Designing a nanobody against a Grimontia GST N-terminal domain-containing protein

The target, a GST N-terminal domain-containing protein from Grimontia sp. AD028: MNKIFKNAGLMPSKTIHTKKGRSMPELNAHNLYHKNYCPFCLKVRAALKMMNLDVALVDVGADREAYQELVTEGGRGMVPCLRIEHDDGTVEWMYESDDIIEYFEENFAK

The starting nanobody, numbered sequentially rather than by an antibody scheme: EVQLQASGGGLVQAGGSLRLSCAASRSISSLGFVGWYRQAPGKQRELVASIFNDGETLYPDSVKGRFAISRDNAENTVYLQMNSLKPEDTAVYYCNTVAGKRIDFWGQGTQVTVSS

Structure prediction before any mutation:
Amino acid sequence: MNKIFKNAGLMPSKTIHTKKGRSMPELNAHNLYHKNYCPFCLKVRAALKMMNLDVALVDVGADREAYQELVTEGGRGMVPCLRIEHDDGTVEWMYESDDIIEYFEENFAK
Amino acid sequence: EVQLQASGGGLVQAGGSLRLSCAASRSISSLGFVGWYRQAPGKQRELVASIFNDGETLYPDSVKGRFAISRDNAENTVYLQMNSLKPEDTAVYYCNTVAGKRIDFWGQGTQVTVSS
């Protein structure tokens, strides 16, 4: 159904119900793991700006601990990667720039 | 569909300046991002300046303080002002937008050669 990849975590945040009846995490429960010079990361950032979405950025090129978190918790050290904290306590790591853009288009921009 | 064309390269002495132009075939106000990239022989293509639709700019440390990107929506052109040029800046310079599945389309670049 969705291209969202699920991981465990705890996230007591605002939620928005989707048309499918499940809770949708608020924008502030999202973090984009990125590098400033990565073309795919720039593509995602540009798309978010065009949607007027202010998503928190985590620069894994500058933050070694964030890079280690991406590898160990996300499963691989590839960027861009969207970390989503769900209100049921699970954490989801979504790779692939086109999937990330589509996720925001479907759930926040429409 | 937008096409981007880089121009304005040339030969310049170290310490000199050049201004590159990136002309768009259509309005650049609809683009979320325009970037300037360079590639020296035998090296990977690298980003040297970027500008987002909200005016935010990004520069790697190697050019920060020496390069300035700007855009003119009325002229459909993005500029790269390069100051205090070094021989290490010698490369073919490209501009591009990263949209959809077109991140591997680069078009023609413009040669910048900085002599010592």
């Amino acid at each position: 159904m969705n291209k969202i990849f699920k991981n465990a975590g705890l996230m007591p945040s605002k939620t928005i119900h989707t048309k499918k009846g499940r809770s949708m995490p608020e924008l502030n429960a999202h973090n984009l793991y990125h590098k400033n010079y990565c073309p795919f990361c720039l593509k995602v950032r540009a798309a978010l700006k065009m949607m007027n979405l202010d998503v928190a950025l985590v620069d894994v090129g500058a933050d070694r601990e964030a890079y280690q978190e991406l590898v160990t918790e996300g499963g691989r050290g590839m960027v861009p990667c969207l970390r989503i904290e769900h209100d049921d306590g699970t954490v989801e790591w979504m790779y692939e720039s086109d999937d990330i853009i589509e996720y925001f288009e479907e759930n926040f921009a429409k | 569909e937008v096409q981007l064309q880089a121009s304005g390269g040339g030969l310049v002495q170290a310490g000199g300046s050049l201004r590159l132009s990136c002309a768009a075939s259509r309005s650049i106000s609809s683009l979320g991002f325009v970037g300037w990239y360079r590639q020296a022989p035998g090296k990977q293509r690298e980003l040297v300046a970027s500008i987002f639709n909200d005016g935010e700019t990004l520069y790697p440390d190697s050019v920060k303080g020496r390069f300035a990107i700007s855009r003119d929506n009325a002229e459909n052109t993005v500029y790269l002002q390069m100051n205090s040029l070094k021989p290490e800046d010698t490369a073919v310079y490209y501009c591009n937008t990263v949209a959809g599945k077109r991140i591997d389309f680069w078009g023609q670049g413009t040669q910048v050669t900085v002599s010592s």

All the structures and binding outcomes here are predicted by computation, and none is measured.

What happens with G32T, when the binder's G32 in CDR1 only grazes the target's A46 and M50? The variant ranks far lower than the starting design and has no reliable predicted binding position. Glycine takes up almost no room and allows unusual backbone angles, so a branched threonine may crowd the target or strain the loop.

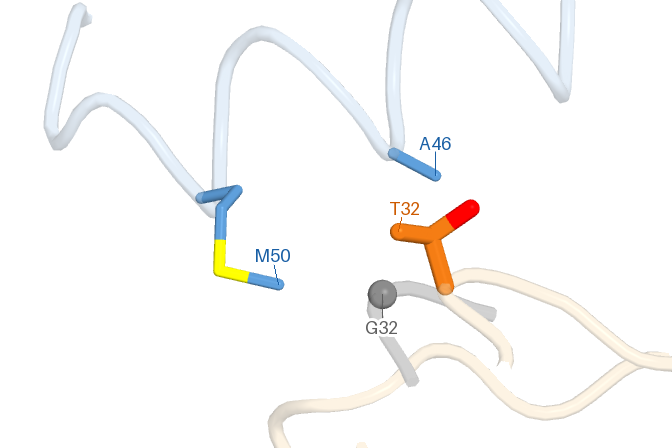
G32T near the target's A46 and M50, with the old side chain gray, the new one orange and target residues blue. The close-ups each come from a single predicted structure, whose polar contacts are dashed; the text goes by what most predictions agree on, which may be fewer bonds.

In CDR2, the binder's F52 lies against the target's L42, R45, A46 and K49, and its E56 forms salt bridges with R45 and K49. How does F52H+E56D fare? It comes out far behind in the prediction, with no dependable placement on the target. Histidine is more polar than phenylalanine, and aspartate has less reach than glutamate. Either change could be responsible.

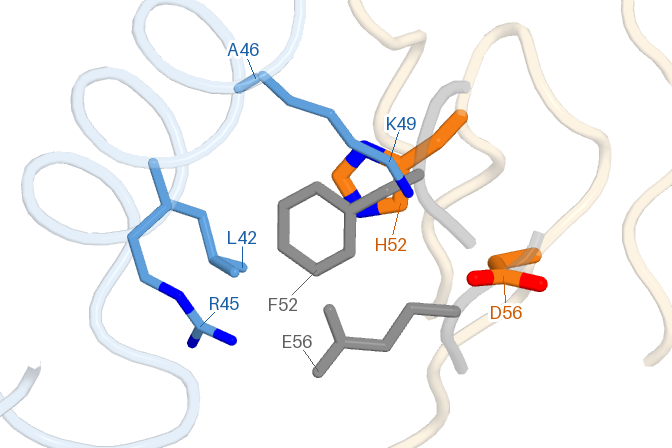
F52H+E56D with the target's L42, R45, A46 and K49.

What does S30D+F33L do in CDR1, where S30 brushes the target's M50 and F33 rests on the target's L42? It gives a predicted gain and becomes the incumbent, the design that subsequent changes build on. D30 still only brushes M50, and L33 keeps the contact with L42, so the contacts do not explain the gain. Leucine may fit more comfortably than a rigid ring, or the added acid may suit a target surface rich in basic residues, but neither change is tested alone.

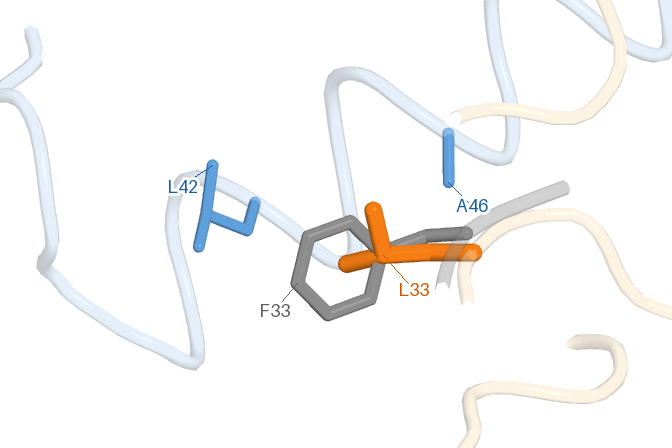
F33L beside the target's L42 and A46.

The binder's N53 in CDR2 sits against the target's M50. Does N53S make a difference? The variant ranks about level with the incumbent, which stays. The smaller serine makes only light contact with the target's K49 and M50, suggesting that asparagine's closer contact contributes little.

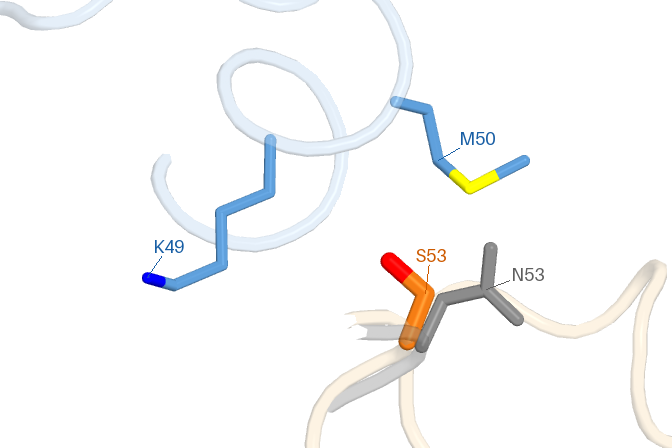
N53S beside the target's K49 and M50.

How does G32D compare with the glycine that skims the target's A46 and M50? It is inferior by the score. D32 presses against M50, and the binder's Y37 picks up the target's P39, but the binder's Y59 loses a backbone hydrogen bond to the target's Y37. These distant effects suggest that making room for a side chain shifts the binder. A carboxylate is also a poor partner for methionine.

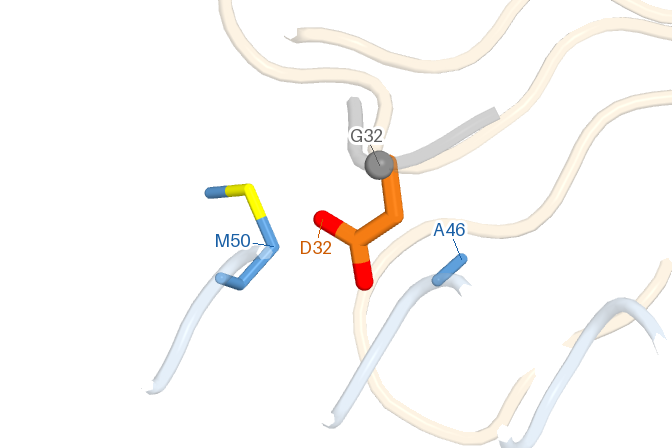
G32D with the target's A46 and M50.

What follows from S29T+F52L, given that the binder's S29 is just within reach of the target's M50 and its F52 covers the target's R45, A46 and K49? The result is a large predicted loss, and the complex can no longer be modelled with confidence. Leucine is hydrophobic but lacks a broad, flat face, which may be needed to span these helix residues. The added branch at position 29 could also contribute.

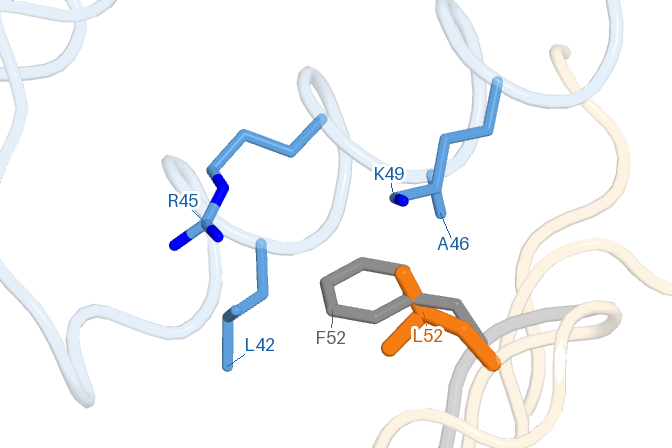
F52L with the target's L42, R45, A46 and K49.

The binder's K101 in CDR3 makes a backbone hydrogen bond to the target's K43, lies along the target's D98, I101 and E102, and forms a salt bridge with E102. What is the effect of K101D? The variant ranks lower. D101 keeps no consistent contact with the target. A long, positive side chain suits this acidic patch, whereas a short, negative one is probably repelled.

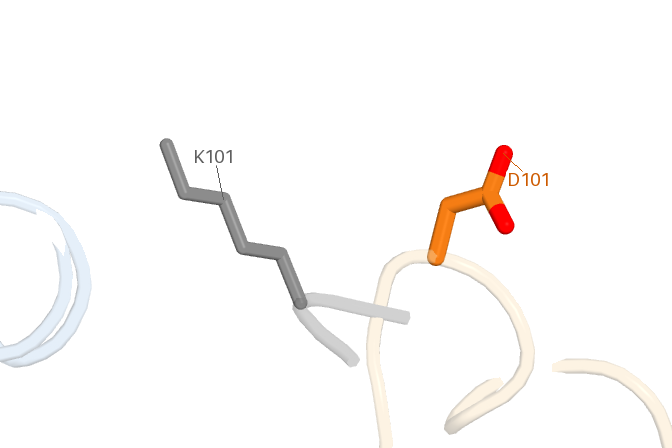
K101D, with the old binder laid onto the new pose and no target residue close enough to draw.

Where does G32Y+D54N land? The binder's G32 lightly touches the target's A46 and M50, while its D54 in CDR2 lies against the target's K49 and forms a salt bridge with it. The pair falls far behind in the prediction and yields no trustworthy arrangement of the complex. Tyrosine may be too bulky for glycine's place, and asparagine lacks the charge to pair with lysine, but their effects cannot be separated.

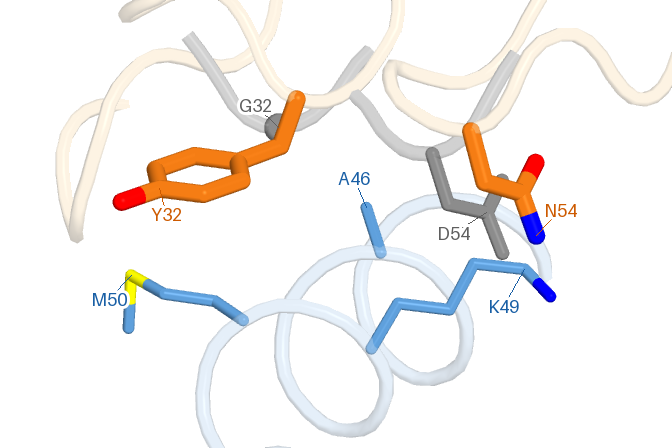
G32Y+D54N with the target's A46, K49 and M50.

What about G32S+D54E, at the same two binder positions, one skimming the target's A46 and M50 and the other paired with its K49? This is a predicted loss. S32 settles against A46 and M50, E54 retains the salt bridge, and the binder's K101 adds a contact with the target's E105. The contacts therefore do not account for the result, though the extra atoms at either position may strain the fit.

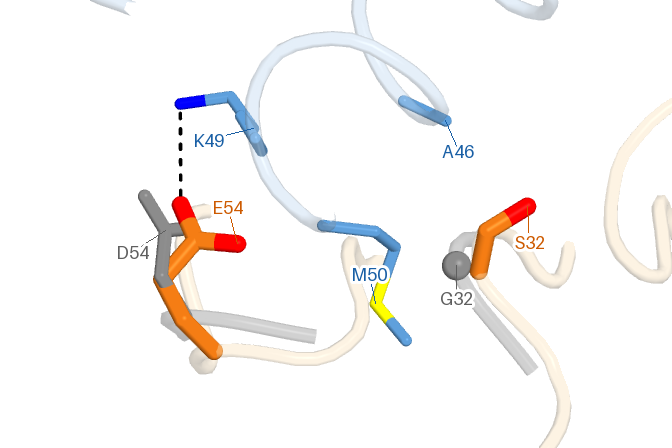
G32S+D54E with the target's A46, K49 and M50.

The binder's D54 pairs with the target's K49, and its Y59 makes a backbone hydrogen bond to the target's Y37. How does D54N+Y59L rank? It ranks far below the incumbent. N54 hardly reaches K49, and L59 only grazes the target's Y37, so both the salt bridge and the hydrogen bond are gone. Losing two polar links plausibly explains the drop, although the share of each is unknown.

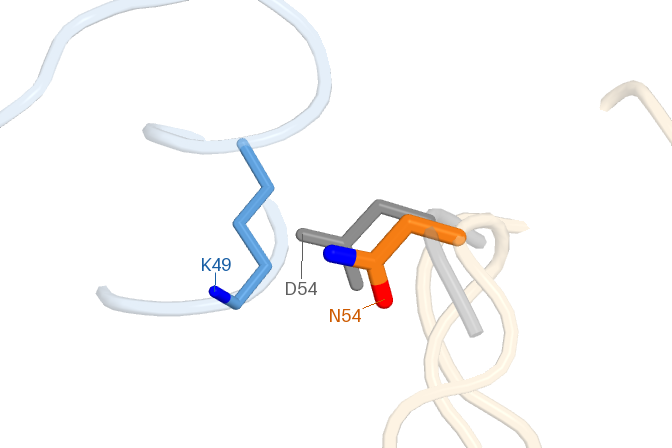
D54N beside the target's K49.

What does the prediction make of N53F+D54Y, which replaces the binder's asparagine against the target's M50 and its aspartate paired with the target's K49? The variant comes out behind. F53 lies on K49 and M50, Y54 lies on K49, and the binder's Y37 gains the target's P39. However, K49 loses its salt bridges to binder positions 54 and 56, along with its contact with the binder's F52. The new rings appear not to repay the disruption around this lysine.

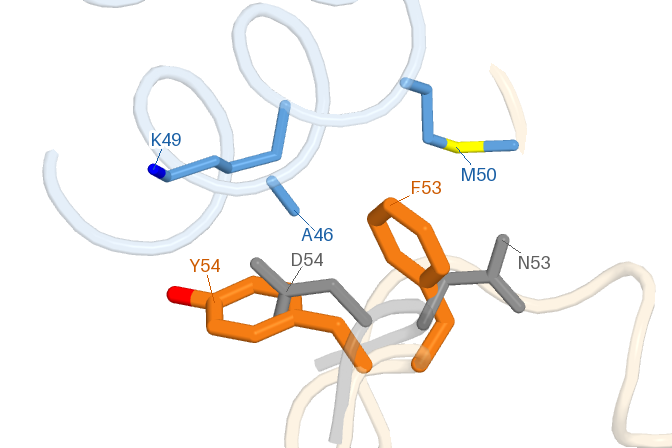
N53F+D54Y with the target's A46, K49 and M50.

The binder's S50 in CDR2 makes only glancing contact with the target's L42. What does S50V bring? It is superior by the score and becomes the incumbent, carried forward with S30D+F33L. V50 itself still only glances off L42, but the binder's L33 now rests on the target's A46 as well. The benefit may be indirect: valine suits a beta strand and a hydrophobic neighborhood, and it could help seat L33.

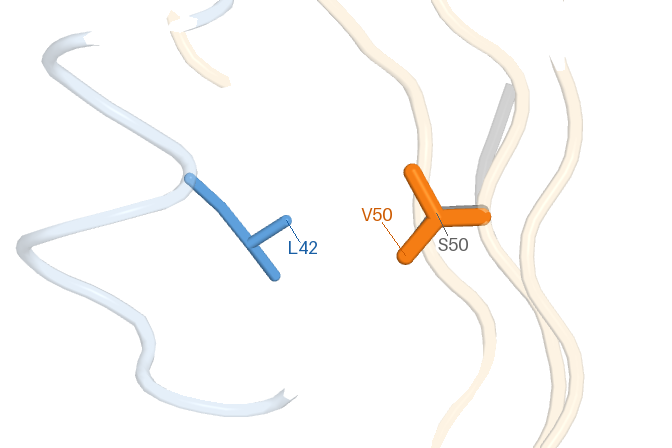
S50V beside the target's L42.

How does D54E fare alone, with the binder's aspartate lying against the target's K49 in a salt bridge? The predicted loss is large. E54 keeps both interactions, while the binder's I103, away in CDR3, loses contact with the target's K43. The local contacts offer no explanation. Perhaps accommodating the longer side chain tilts the binder, in which case length matters here as well as charge.

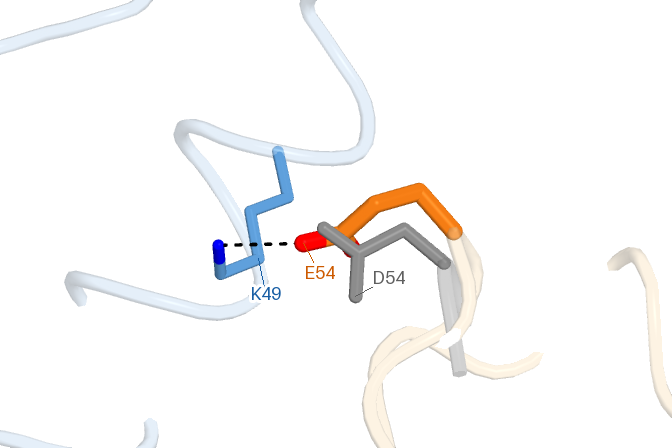
D54E beside the target's K49.

What comes of G32L+L58E, when the binder's G32 skims the target's A46 and M50 and its L58 in CDR2 skims the target's N36, L42 and R45? The variant is far inferior by the score. E58 forms a salt bridge with R45, and L32 stays in light contact with A46 and M50. Yet the binder's L33, F52 and N53 lose their respective contacts with A46, R45 and M50. Leucine may wedge CDR1 away from the helix, or glutamate may draw R45 away from F52.

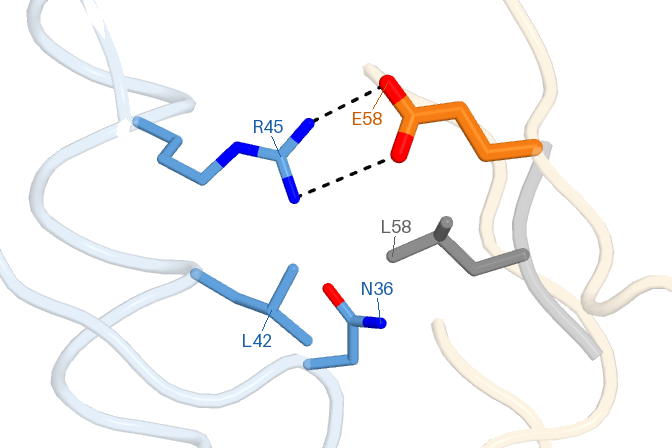
L58E with the target's N36, L42 and R45.

The binder's L31 in CDR1 just reaches the target's M50, and its F52 spans the target's L42, R45, A46 and K49. How does L31I+F52L compare with the incumbent? It ranks much lower, and its position on the target is uncertain. All three variants that replace F52 behave this way, which points to a need for the phenyl ring, although each carries a second change.

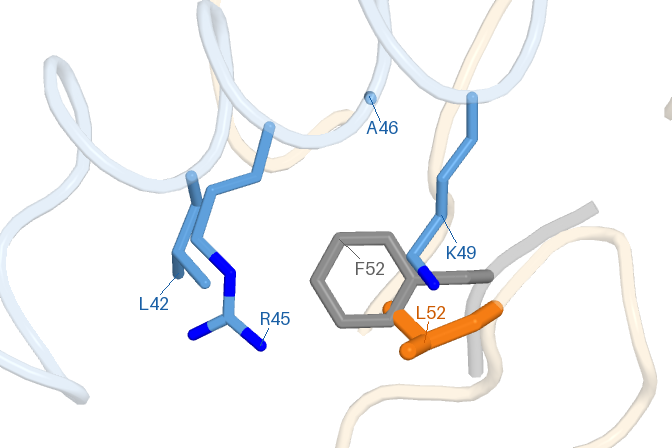
F52L with the target's L42, R45, A46 and K49, the variant laid onto the earlier design's pose.

What does L33P do, given that the binder's L33 rests on the target's L42 and A46? It comes out well behind in the prediction. P33 keeps A46 but gives up L42, and the binder's L47, N53 and V98 lose the target's Y37, M50 and K43, respectively. Proline is shorter, restricts the backbone and lacks an amide hydrogen, so it probably distorts this stretch and unsettles the wider interface.

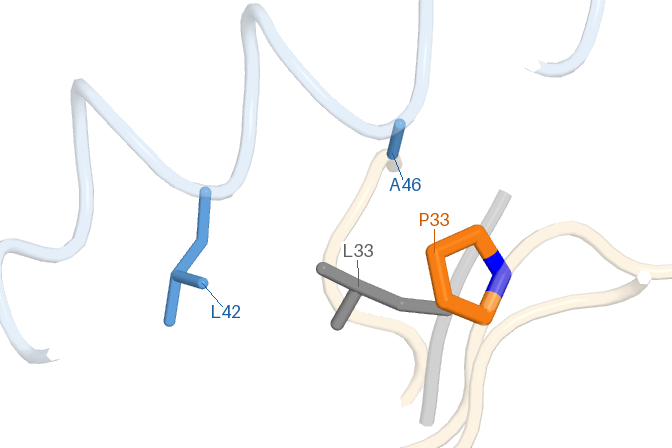
L33P with the target's L42 and A46.

The best design overall is S30D+F33L+S50V, which ranks far higher than the start and has a confidently predicted interface. Its sequence is: EVQLQASGGGLVQAGGSLRLSCAASRSISDLGLVGWYRQAPGKQRELVAVIFNDGETLYPDSVKGRFAISRDNAENTVYLQMNSLKPEDTAVYYCNTVAGKRIDFWGQGTQVTVSS

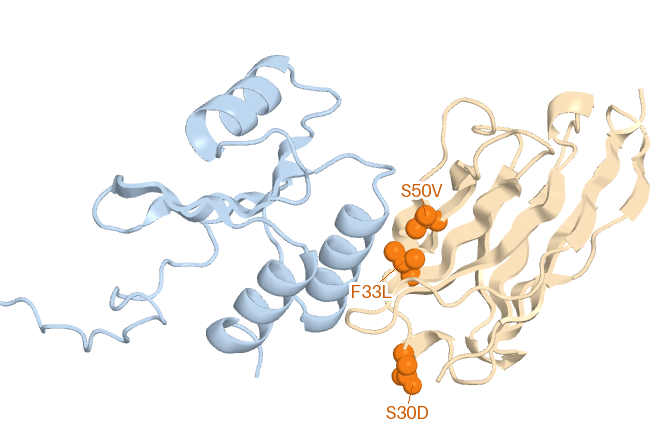
The whole final complex, with the target pale blue, the binder pale orange and the side chains that differ from the start as orange spheres.

What, then, does this target want from a binder? The predictions favor hydrophobic cover for the target helix bearing L42 and A46: phenylalanine at binder position 52, leucine at 33 and valine in support at 50. They favor acids facing the target's R45 and K49, with aspartate at binder position 54 and glutamate at 56, and lysine at 101 near the target's acidic D98 and E102. Binder position 53 tolerates either asparagine or serine.

The modelled interface also has the binder's L47, Y59 and P60 meeting the target's Y37, its V98 on the target's K43, and its I103 on the target's P39, F40 and K43. None of these binder residues is changed alone, so their individual importance is unknown.

The predictions argue against proline at binder position 33, a longer or uncharged residue at 54, an acid at 101 and removal of the phenyl ring at 52. They also favor leaving G32 alone, since every variant with a side chain there ranks lower, even when it adds a contact.